Q: The target is a PIN domain-containing protein from Algoriphagus: MVSSFFLDSDVILDFLLDRNPFNFSADEIFEKGYNRNIQIFFSSLTVANIHYLLRKQYGNDGALNKIAELLSFCQILPVTEKEIFDAIKSGFSDFEYAIQYFTAIQNSDIKGIITRNLSDYKKSKIPVFSPESFLSTFK

The starting binder is a nanobody: QLQLVESGGGLVQAGGSLRLSCTASGSAKSMGWFRQGPGKEREFVAVIDFSDGNKYYVDSVKGRFTISRDNAKNTLYLQMNSLKSEDTAVYYCAARVPLVYLYYVYWGKGTRVTVSS

The predicted pose of the binder on its target:
């Protein structure tokens, strides 16, 4: 049984949009997911957002193909009414990060959140890693 | 598998210069230098993307460090000028190599740079 982690959208975009220099760490994380060393989760909201951004560079069909490849080894967590209401009442400074957080904690198997924006998850009750701090736990 | 061999590290006085080299056994999409100082996480220093030639630097080294490559020798360089004590670290060469629909990142074993006052 492998540990499960939730990825914030910025890390996923670093990988899919090849964003230097962040793509080095993102590539390593997704390689660990591909090799089943970890189970990667992200939100259904993230899927819609990344399609929008990918289609600008790759067109609609190209974006769908990249998303389908990602989903061959990653899993989606649903954003439901509950996560939205929890986010609205949360006191997080950024609504989208609140949605991501409440989506992540709805699955008790999620061991942590991986994000480049640690400060936006200050109130998290589960561990929050930068990509680099997460990778340092693998030696 | 891609092999990366760093060289050029050593002891240098603050304000001095060093040139790091990294020889790769094959082609990569991009290559870069990362460093790990005492008690710190590995951090980005400089990257060059071979597809467009664009270069990226962490703010703390801009104007002091220059990344470059020699394609004929498959060698990446980091020219480090005006060195400071906070530049003391093990410097690692890294390369991103495309596979079917993802990249594999290869790392060298590192070369130590010590900047003394």
């Amino acid at each position: 049984m492998v540990s499960s982690f939730f990825l914030d959208s910025d890390v996923i975009l670093d990988f899919l949009l090849d964003r230097n220099p962040f793509n080095f760490s993102a590539d390593e994380i997704f390689e660990k997911g591909y090799n089943r060393n970890i189970q990667i989760f992200f939100s259904s909201l993230t899927v819609a957002n990344i399609h929008y951004l990918l289609r600008k560079q790759y067109g609609n069909d190209g974006a769908l193909n990249k998303i389908a490849e990602l989903l061959s080894f990653c899993q989606i967590l649903p954003v439901t009414e509950k996560e939205i209401f929890d986010a609205i009442k949360s006191g997080f400074s950024d609504f989208e990060y609140a949605i991501q957080y409440f989506t992540a904690i709805q699955n008790s198997d999620i061991k942590g959140i991986i994000t480049r924006n640690l400060s936006d998850y200050k109130k998290s009750k589960i561990p929050v890693f930068s990509p680099e701090s997460f990778l340092s736990t693998f030696k | 598998q891609l092999q990366l061999v760093e060289s050029g590290g050593g002891l240098v006085q603050a304000g001095g210069s060093l040139r790091l080299s990294c020889t790769a056994s094959g082609s990569a999409k991009s290559m870069g230098w990362f460093r790990q100082g005492p008690g710190k996480e590995r951090e980005f220093v400089a990257v060059i993307d071979f597809s467009d030639g664009n270069k990226y630097y962490v703010d703390s080294v801009k104007g002091r460090f220059t990344i470059s490559r020699d394609n004929a020798k498959n060698t990446l360089y980091l020219q480090m000028n005006s060195l400071k004590s906070e530049d003391t670290a093990v410097y690692y060469c890294a390369a991103r190599v495309p596979l079917v629909y993802l990249y594999y990142v290869y790392w060298g074993k590192g070369t130590r740079v010590t900047v003394s006052s």

How does it sit on the target?

A: None of these binders has been made or tested, so every structure and binding effect is a prediction. Numbering runs sequentially along each chain, with no antibody scheme.

The binder's F34, V47, A94, R96 and V105 gather around target F24. Binder K29 and R96 form salt bridges with target D18, and R96 also pairs with D27. Binder residues 101 to 105 lie along a mostly helical target surface that includes F15, D27, E28, E31, Y34 and E69.

Q: Binder Y56 rests against target N20. Is the Y56L variant an improvement over the starting design?

A: No, it's a predicted step backward. Leucine keeps N20 and reaches target P21, while binder V105 picks up target D27. The added contacts don't explain the loss, though a flat ring may fit against N20 better than a branched chain.

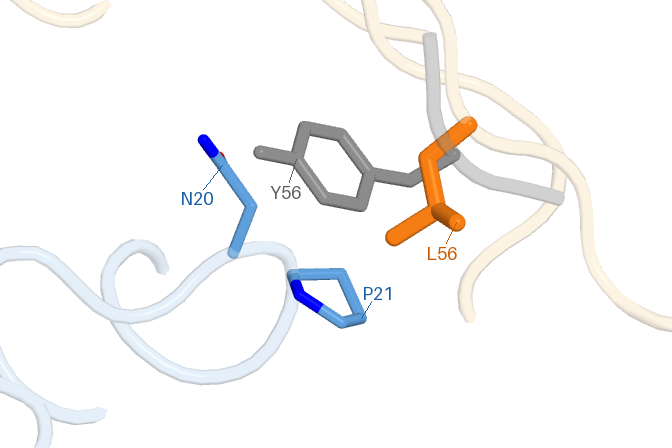
Y56L beside target N20 and P21, with the old side chain in gray, the new one in orange and target residues in blue. Here and below, any dashes link polar atoms that lie close in one sampled model; the text counts only contacts that most of the models share.

Q: Binder L99 has no consistent contact with the target. Does L99I compromise recognition?

A: No, predicted recognition is essentially unaffected, and the parent sequence keeps leucine. Isoleucine makes no lasting contact either, which probably explains the tolerance, although binder L102 gains target F73.

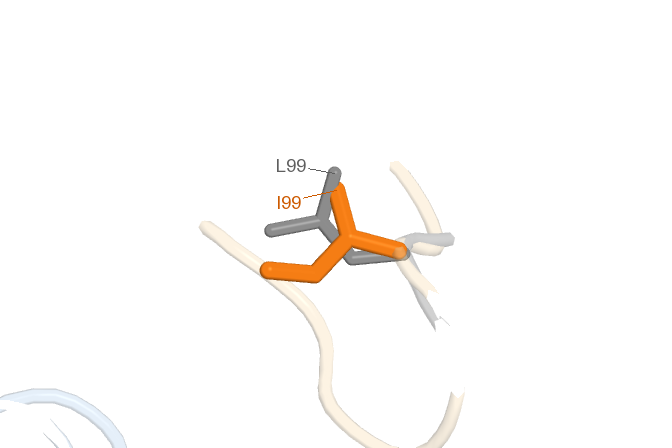
L99I, with no target residue near enough to be drawn.

Q: Binder Y103 lies against target D27. Which direction does affinity move with Y103K?

A: Downward, in the prediction. Lysine still touches D27 but forms no salt bridge, so it may pay for confining a flexible, charged chain and get little back.

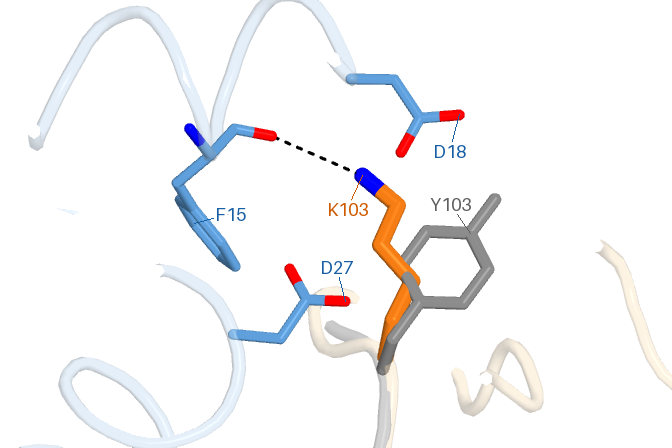
Y103K with target F15, D18 and D27.

Q: Binder R96 has salt bridges to target D18 and D27 and leans on N23 and F24. Say what R96G does to the interaction.

A: It is predicted to loosen it greatly, and the variant cannot be placed reliably on the target. Glycine has no side chain, so the likely cause is losing charge pairing and packing together.

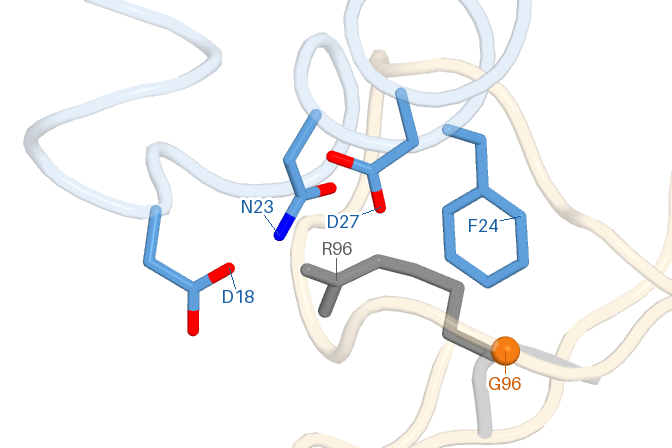
R96G laid onto the parent sequence's pose, with target D18, N23, F24 and D27.

Q: Binder Y101 touches target Y34 and E69. Tell me whether Y101F affects binding.

A: It seems to: predicted binding improves, and Y101F enters the parent sequence. The ring leaves Y34, keeps E69 and settles against target F15, L16, L70 and F73. Without its hydroxyl, it can presumably enter this hydrophobic pocket with no polar group to bury.

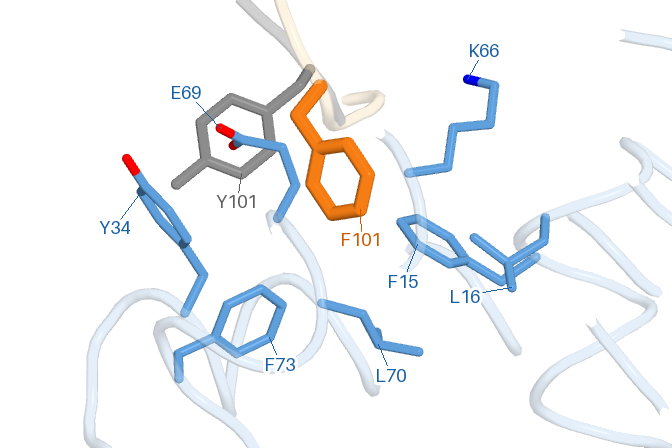
Y101F among target F15, L16, Y34, K66, E69, L70 and F73.

Q: Back at binder Y103, which contacts target D27, is the Y103V variant an improvement over the parent sequence?

A: Yes, a predicted improvement, so the parent sequence now carries Y101F/Y103V. Valine still contacts D27, and binder L102 loses target F15, so the contacts offer no clear explanation. A compact, rigid side chain may suit this spot better than tyrosine or lysine.

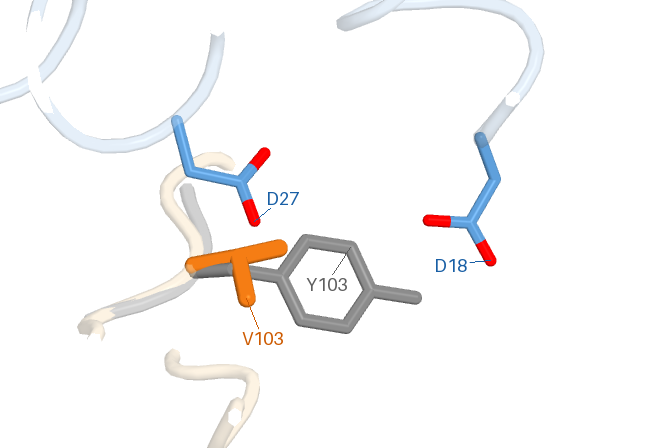
Y103V near target D18 and D27.

Q: In this parent sequence, binder F101 touches target F15, L16, K66, E69, L70 and F73. Does F101V compromise recognition?

A: Yes, modelled recognition is severely compromised. Valine only grazes F15, E69 and F73. It is hydrophobic, but apparently too short to fill the pocket.

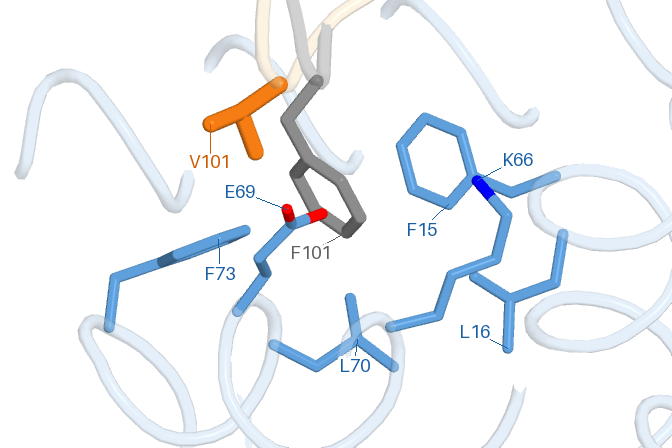
F101V with target F15, L16, K66, E69, L70 and F73.

Q: Binder V47 sits against target F24. Which way does affinity move with V47E?

A: Sharply downward, by prediction, and no dependable bound arrangement emerges. A carboxylate beside the F24 ring would probably have to shed water with no partner to compensate.

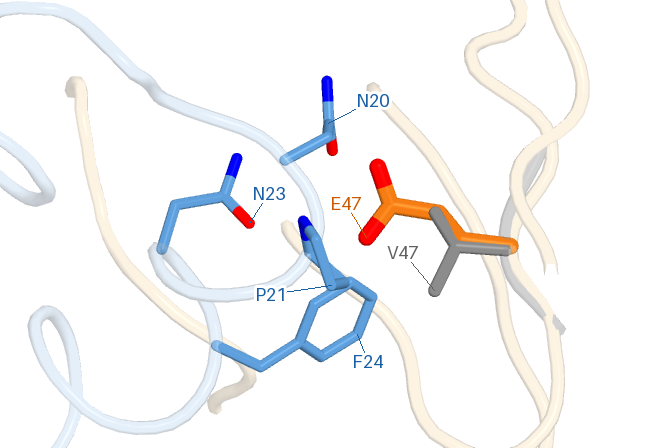
V47E laid onto the parent sequence's pose, with target N20, P21, N23 and F24.

Q: F101Y restores tyrosine where the binder's phenylalanine meets the pocket around target F15 and F73. What does it do to the interaction?

A: It loosens the modelled interaction. Tyrosine retains only target E69, and binder V105 loses its contact with target D27. That supports the idea that the hydroxyl keeps the ring out of the pocket.

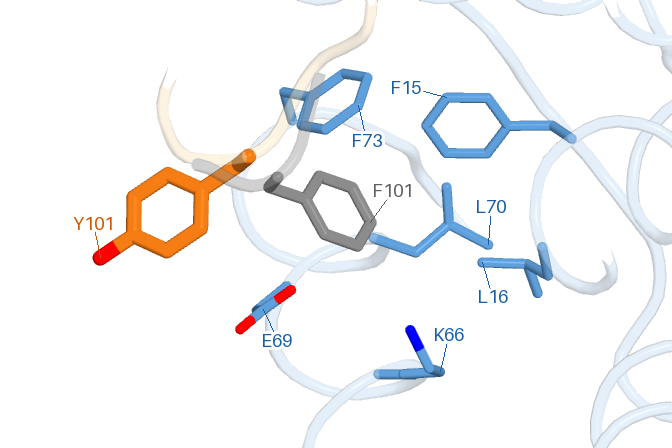
F101Y with target F15, L16, K66, E69, L70 and F73.

Q: Binder F101 also touches the acidic target E69 at that pocket. Tell me whether F101R affects binding.

A: It seems to: computed binding weakens greatly. Arginine merely brushes target Y34 and makes no salt bridge with E69, while binder V105 again loses target D27. A charged group is probably unwelcome among the pocket's leucines and phenylalanines.

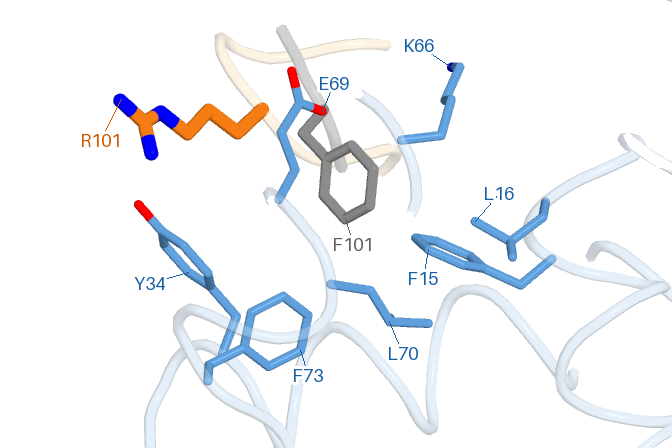
F101R with target F15, L16, Y34, K66, E69, L70 and F73.

Q: Binder V105 is tucked against target F24, D27 and E28. Does the V105K variant improve on the parent sequence?

A: No, it's a large predicted step backward, with a placement too uncertain to read contacts from. Despite the acids nearby, a long, charged chain may fit poorly beside F24.

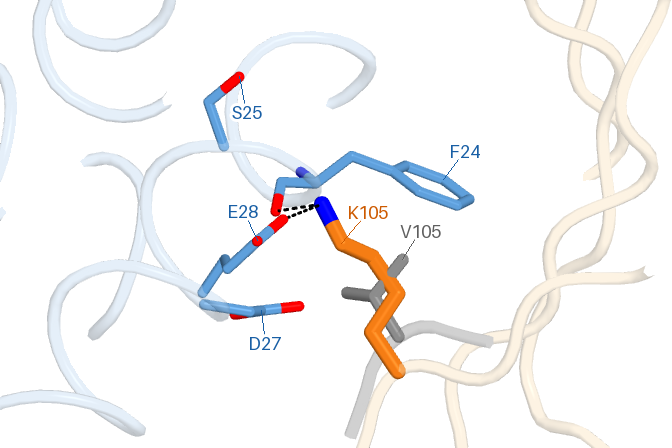
V105K near target F24, S25, D27 and E28.

Q: F101G removes the binder ring that contacts target F15, L16, L70, F73 and their neighbors. Does it compromise recognition?

A: Yes, predicted recognition suffers badly. Glycine holds no stable contact, and binder V105 comes away from target D27. As with valine, the likely cost is an unfilled pocket.

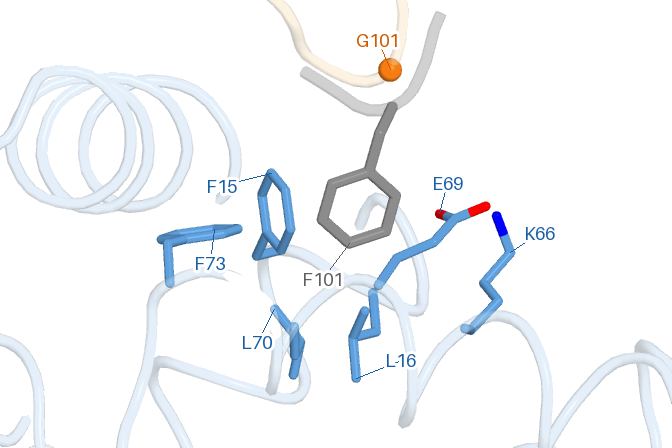
F101G with target F15, L16, K66, E69, L70 and F73.

Q: Binder Y56 still rests on target N20. Which direction does affinity move with Y56H?

A: Nowhere much; predicted affinity stays put, and tyrosine remains. Histidine keeps the N20 contact. Since leucine fares worse, a flat aromatic ring may be what counts here.

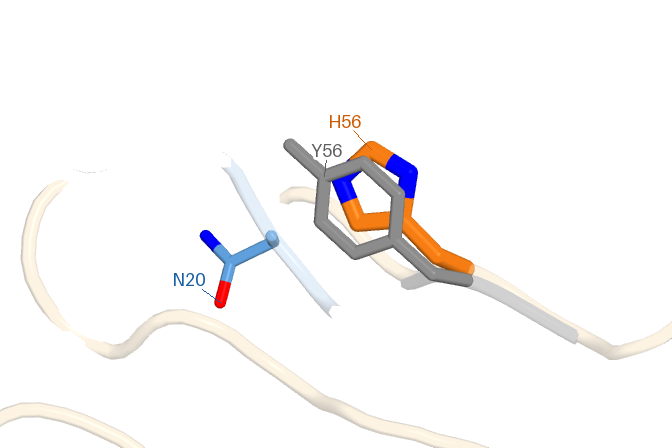
Y56H beside target N20.

Q: Binder Y104 lies against target E31. Say what Y104R does to the interaction.

A: It is predicted to tighten it, and the parent sequence becomes Y101F/Y103V/Y104R. Arginine preserves the packing against E31 and adds a salt bridge to it, while binder L102 regains target F15. The gain plausibly comes from matching the acid's charge without giving up contact.

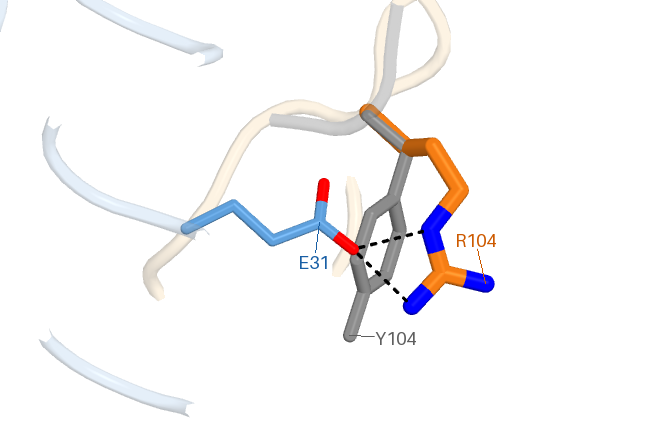
Y104R beside target E31.

Q: Binder D49 hydrogen-bonds to target N20 but sits near target D18, another negative charge. Tell me whether D49N affects binding.

A: It doesn't appear to in the prediction, so aspartate stays. Asparagine removes the like-charge pairing, but loses the hydrogen bond and only skims N20. The two effects may cancel.

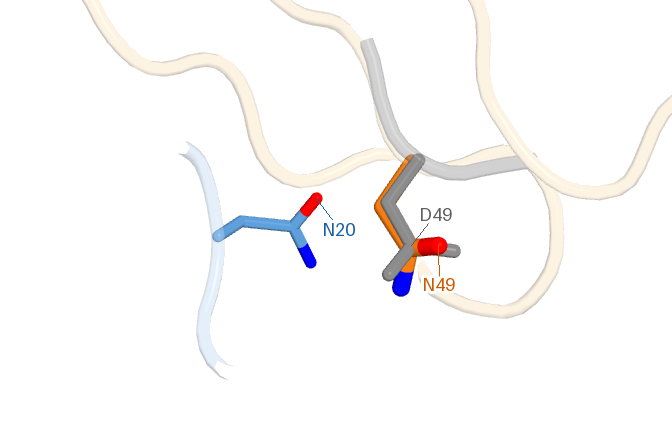
D49N beside target N20.

Q: Binder A94 touches target F24. Is the A94W variant an improvement over the parent sequence?

A: No, it's computed to be a major step backward. Tryptophan contacts F24, but binder V47 no longer does. The bulky ring probably crowds a recess that alanine leaves open for the target's phenylalanine.

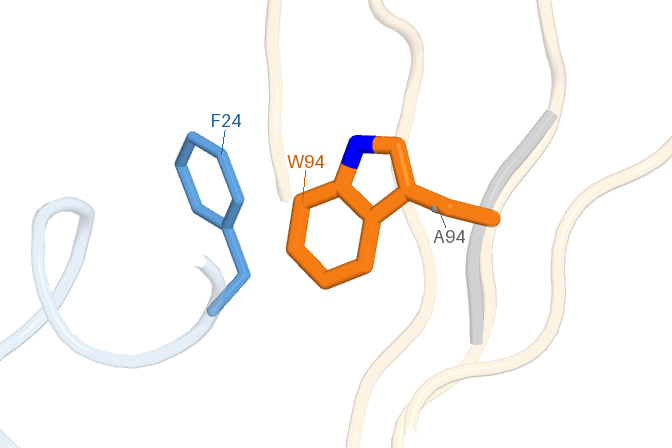
A94W beside target F24.

Q: In the current parent sequence, binder V105 touches target F24 and E28. Does V105K compromise recognition in this setting?

A: Yes, predicted recognition is again severely compromised. Lysine touches both residues, hydrogen-bonds to the F24 backbone and forms a salt bridge with E28. However, binder W107 loses its hydrogen bond and packing with E28, and binder E41 loses target S133. The new bonds seem to come at the expense of a better arrangement.

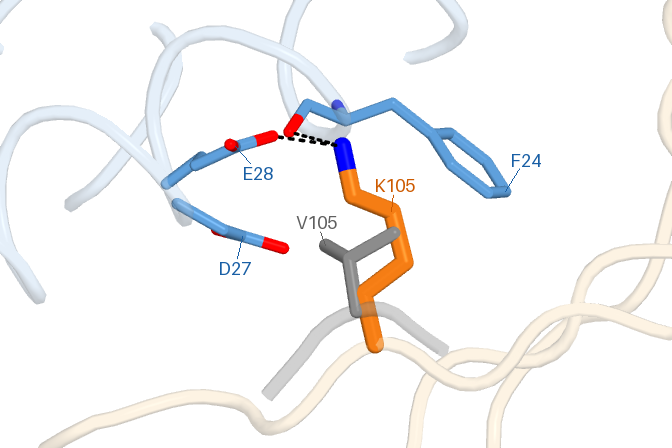
V105K with target F24, D27 and E28.

Q: V105A shortens that same binder valine beside target F24 and E28. Which way does affinity move?

A: Downward, as modelled, though less steeply than with lysine. Alanine keeps E28 but loses F24, and a new salt bridge between binder R42 and target E132 doesn't make up the difference. Valine probably offers enough nonpolar bulk to reach F24 without disturbing its neighbors.

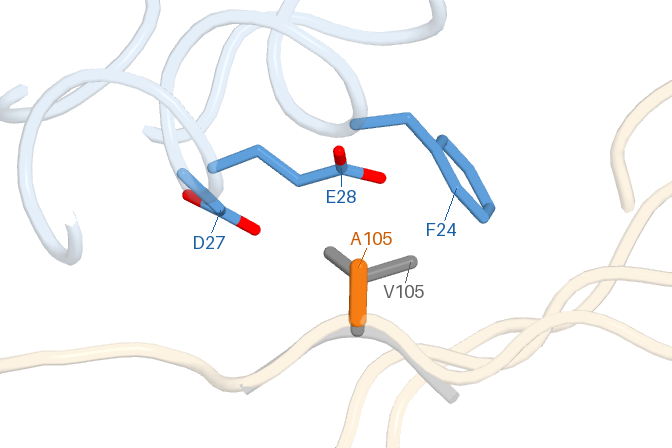
V105A with target F24, D27 and E28.

Q: Which design comes out best overall?

A: The Y101F/Y103V/Y104R variant, which has a confidently modelled interface and is predicted to bind far better than the starting design. Its sequence is: QLQLVESGGGLVQAGGSLRLSCTASGSAKSMGWFRQGPGKEREFVAVIDFSDGNKYYVDSVKGRFTISRDNAKNTLYLQMNSLKSEDTAVYYCAARVPLVFLVRVYWGKGTRVTVSS

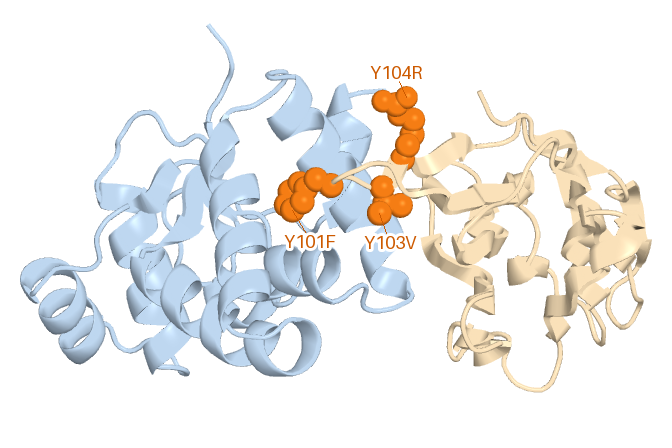
The final complex, with the target in pale blue, the binder in pale orange and the side chains of Y101F/Y103V/Y104R as orange spheres.

Q: What does this target want from a binder?

A: The predictions favor a close fit at two hydrophobic sites. The target pocket of F15, L16, L70 and F73 prefers phenylalanine at binder position 101 over smaller, hydroxyl-bearing or charged alternatives. Target F24 is best served by small nonpolar side chains at binder V47, A94 and V105, alongside binder F34.

Around these sites, they favor arginine where it pairs with an acid: binder R96 with target D18 and D27, and binder R104 with target E31. Binder position 103 does best with compact valine, and 56 with an aromatic ring, while 49 and 99 tolerate the conservative mutations tried.

They argue against stripping the side chain from binder position 96, adding charge at 47 or 105, putting a large ring at 94 and shrinking 101 or 105. A nearby target acid is not reason enough for a positive charge, since lysine at binder position 103 or 105 lowers predicted affinity.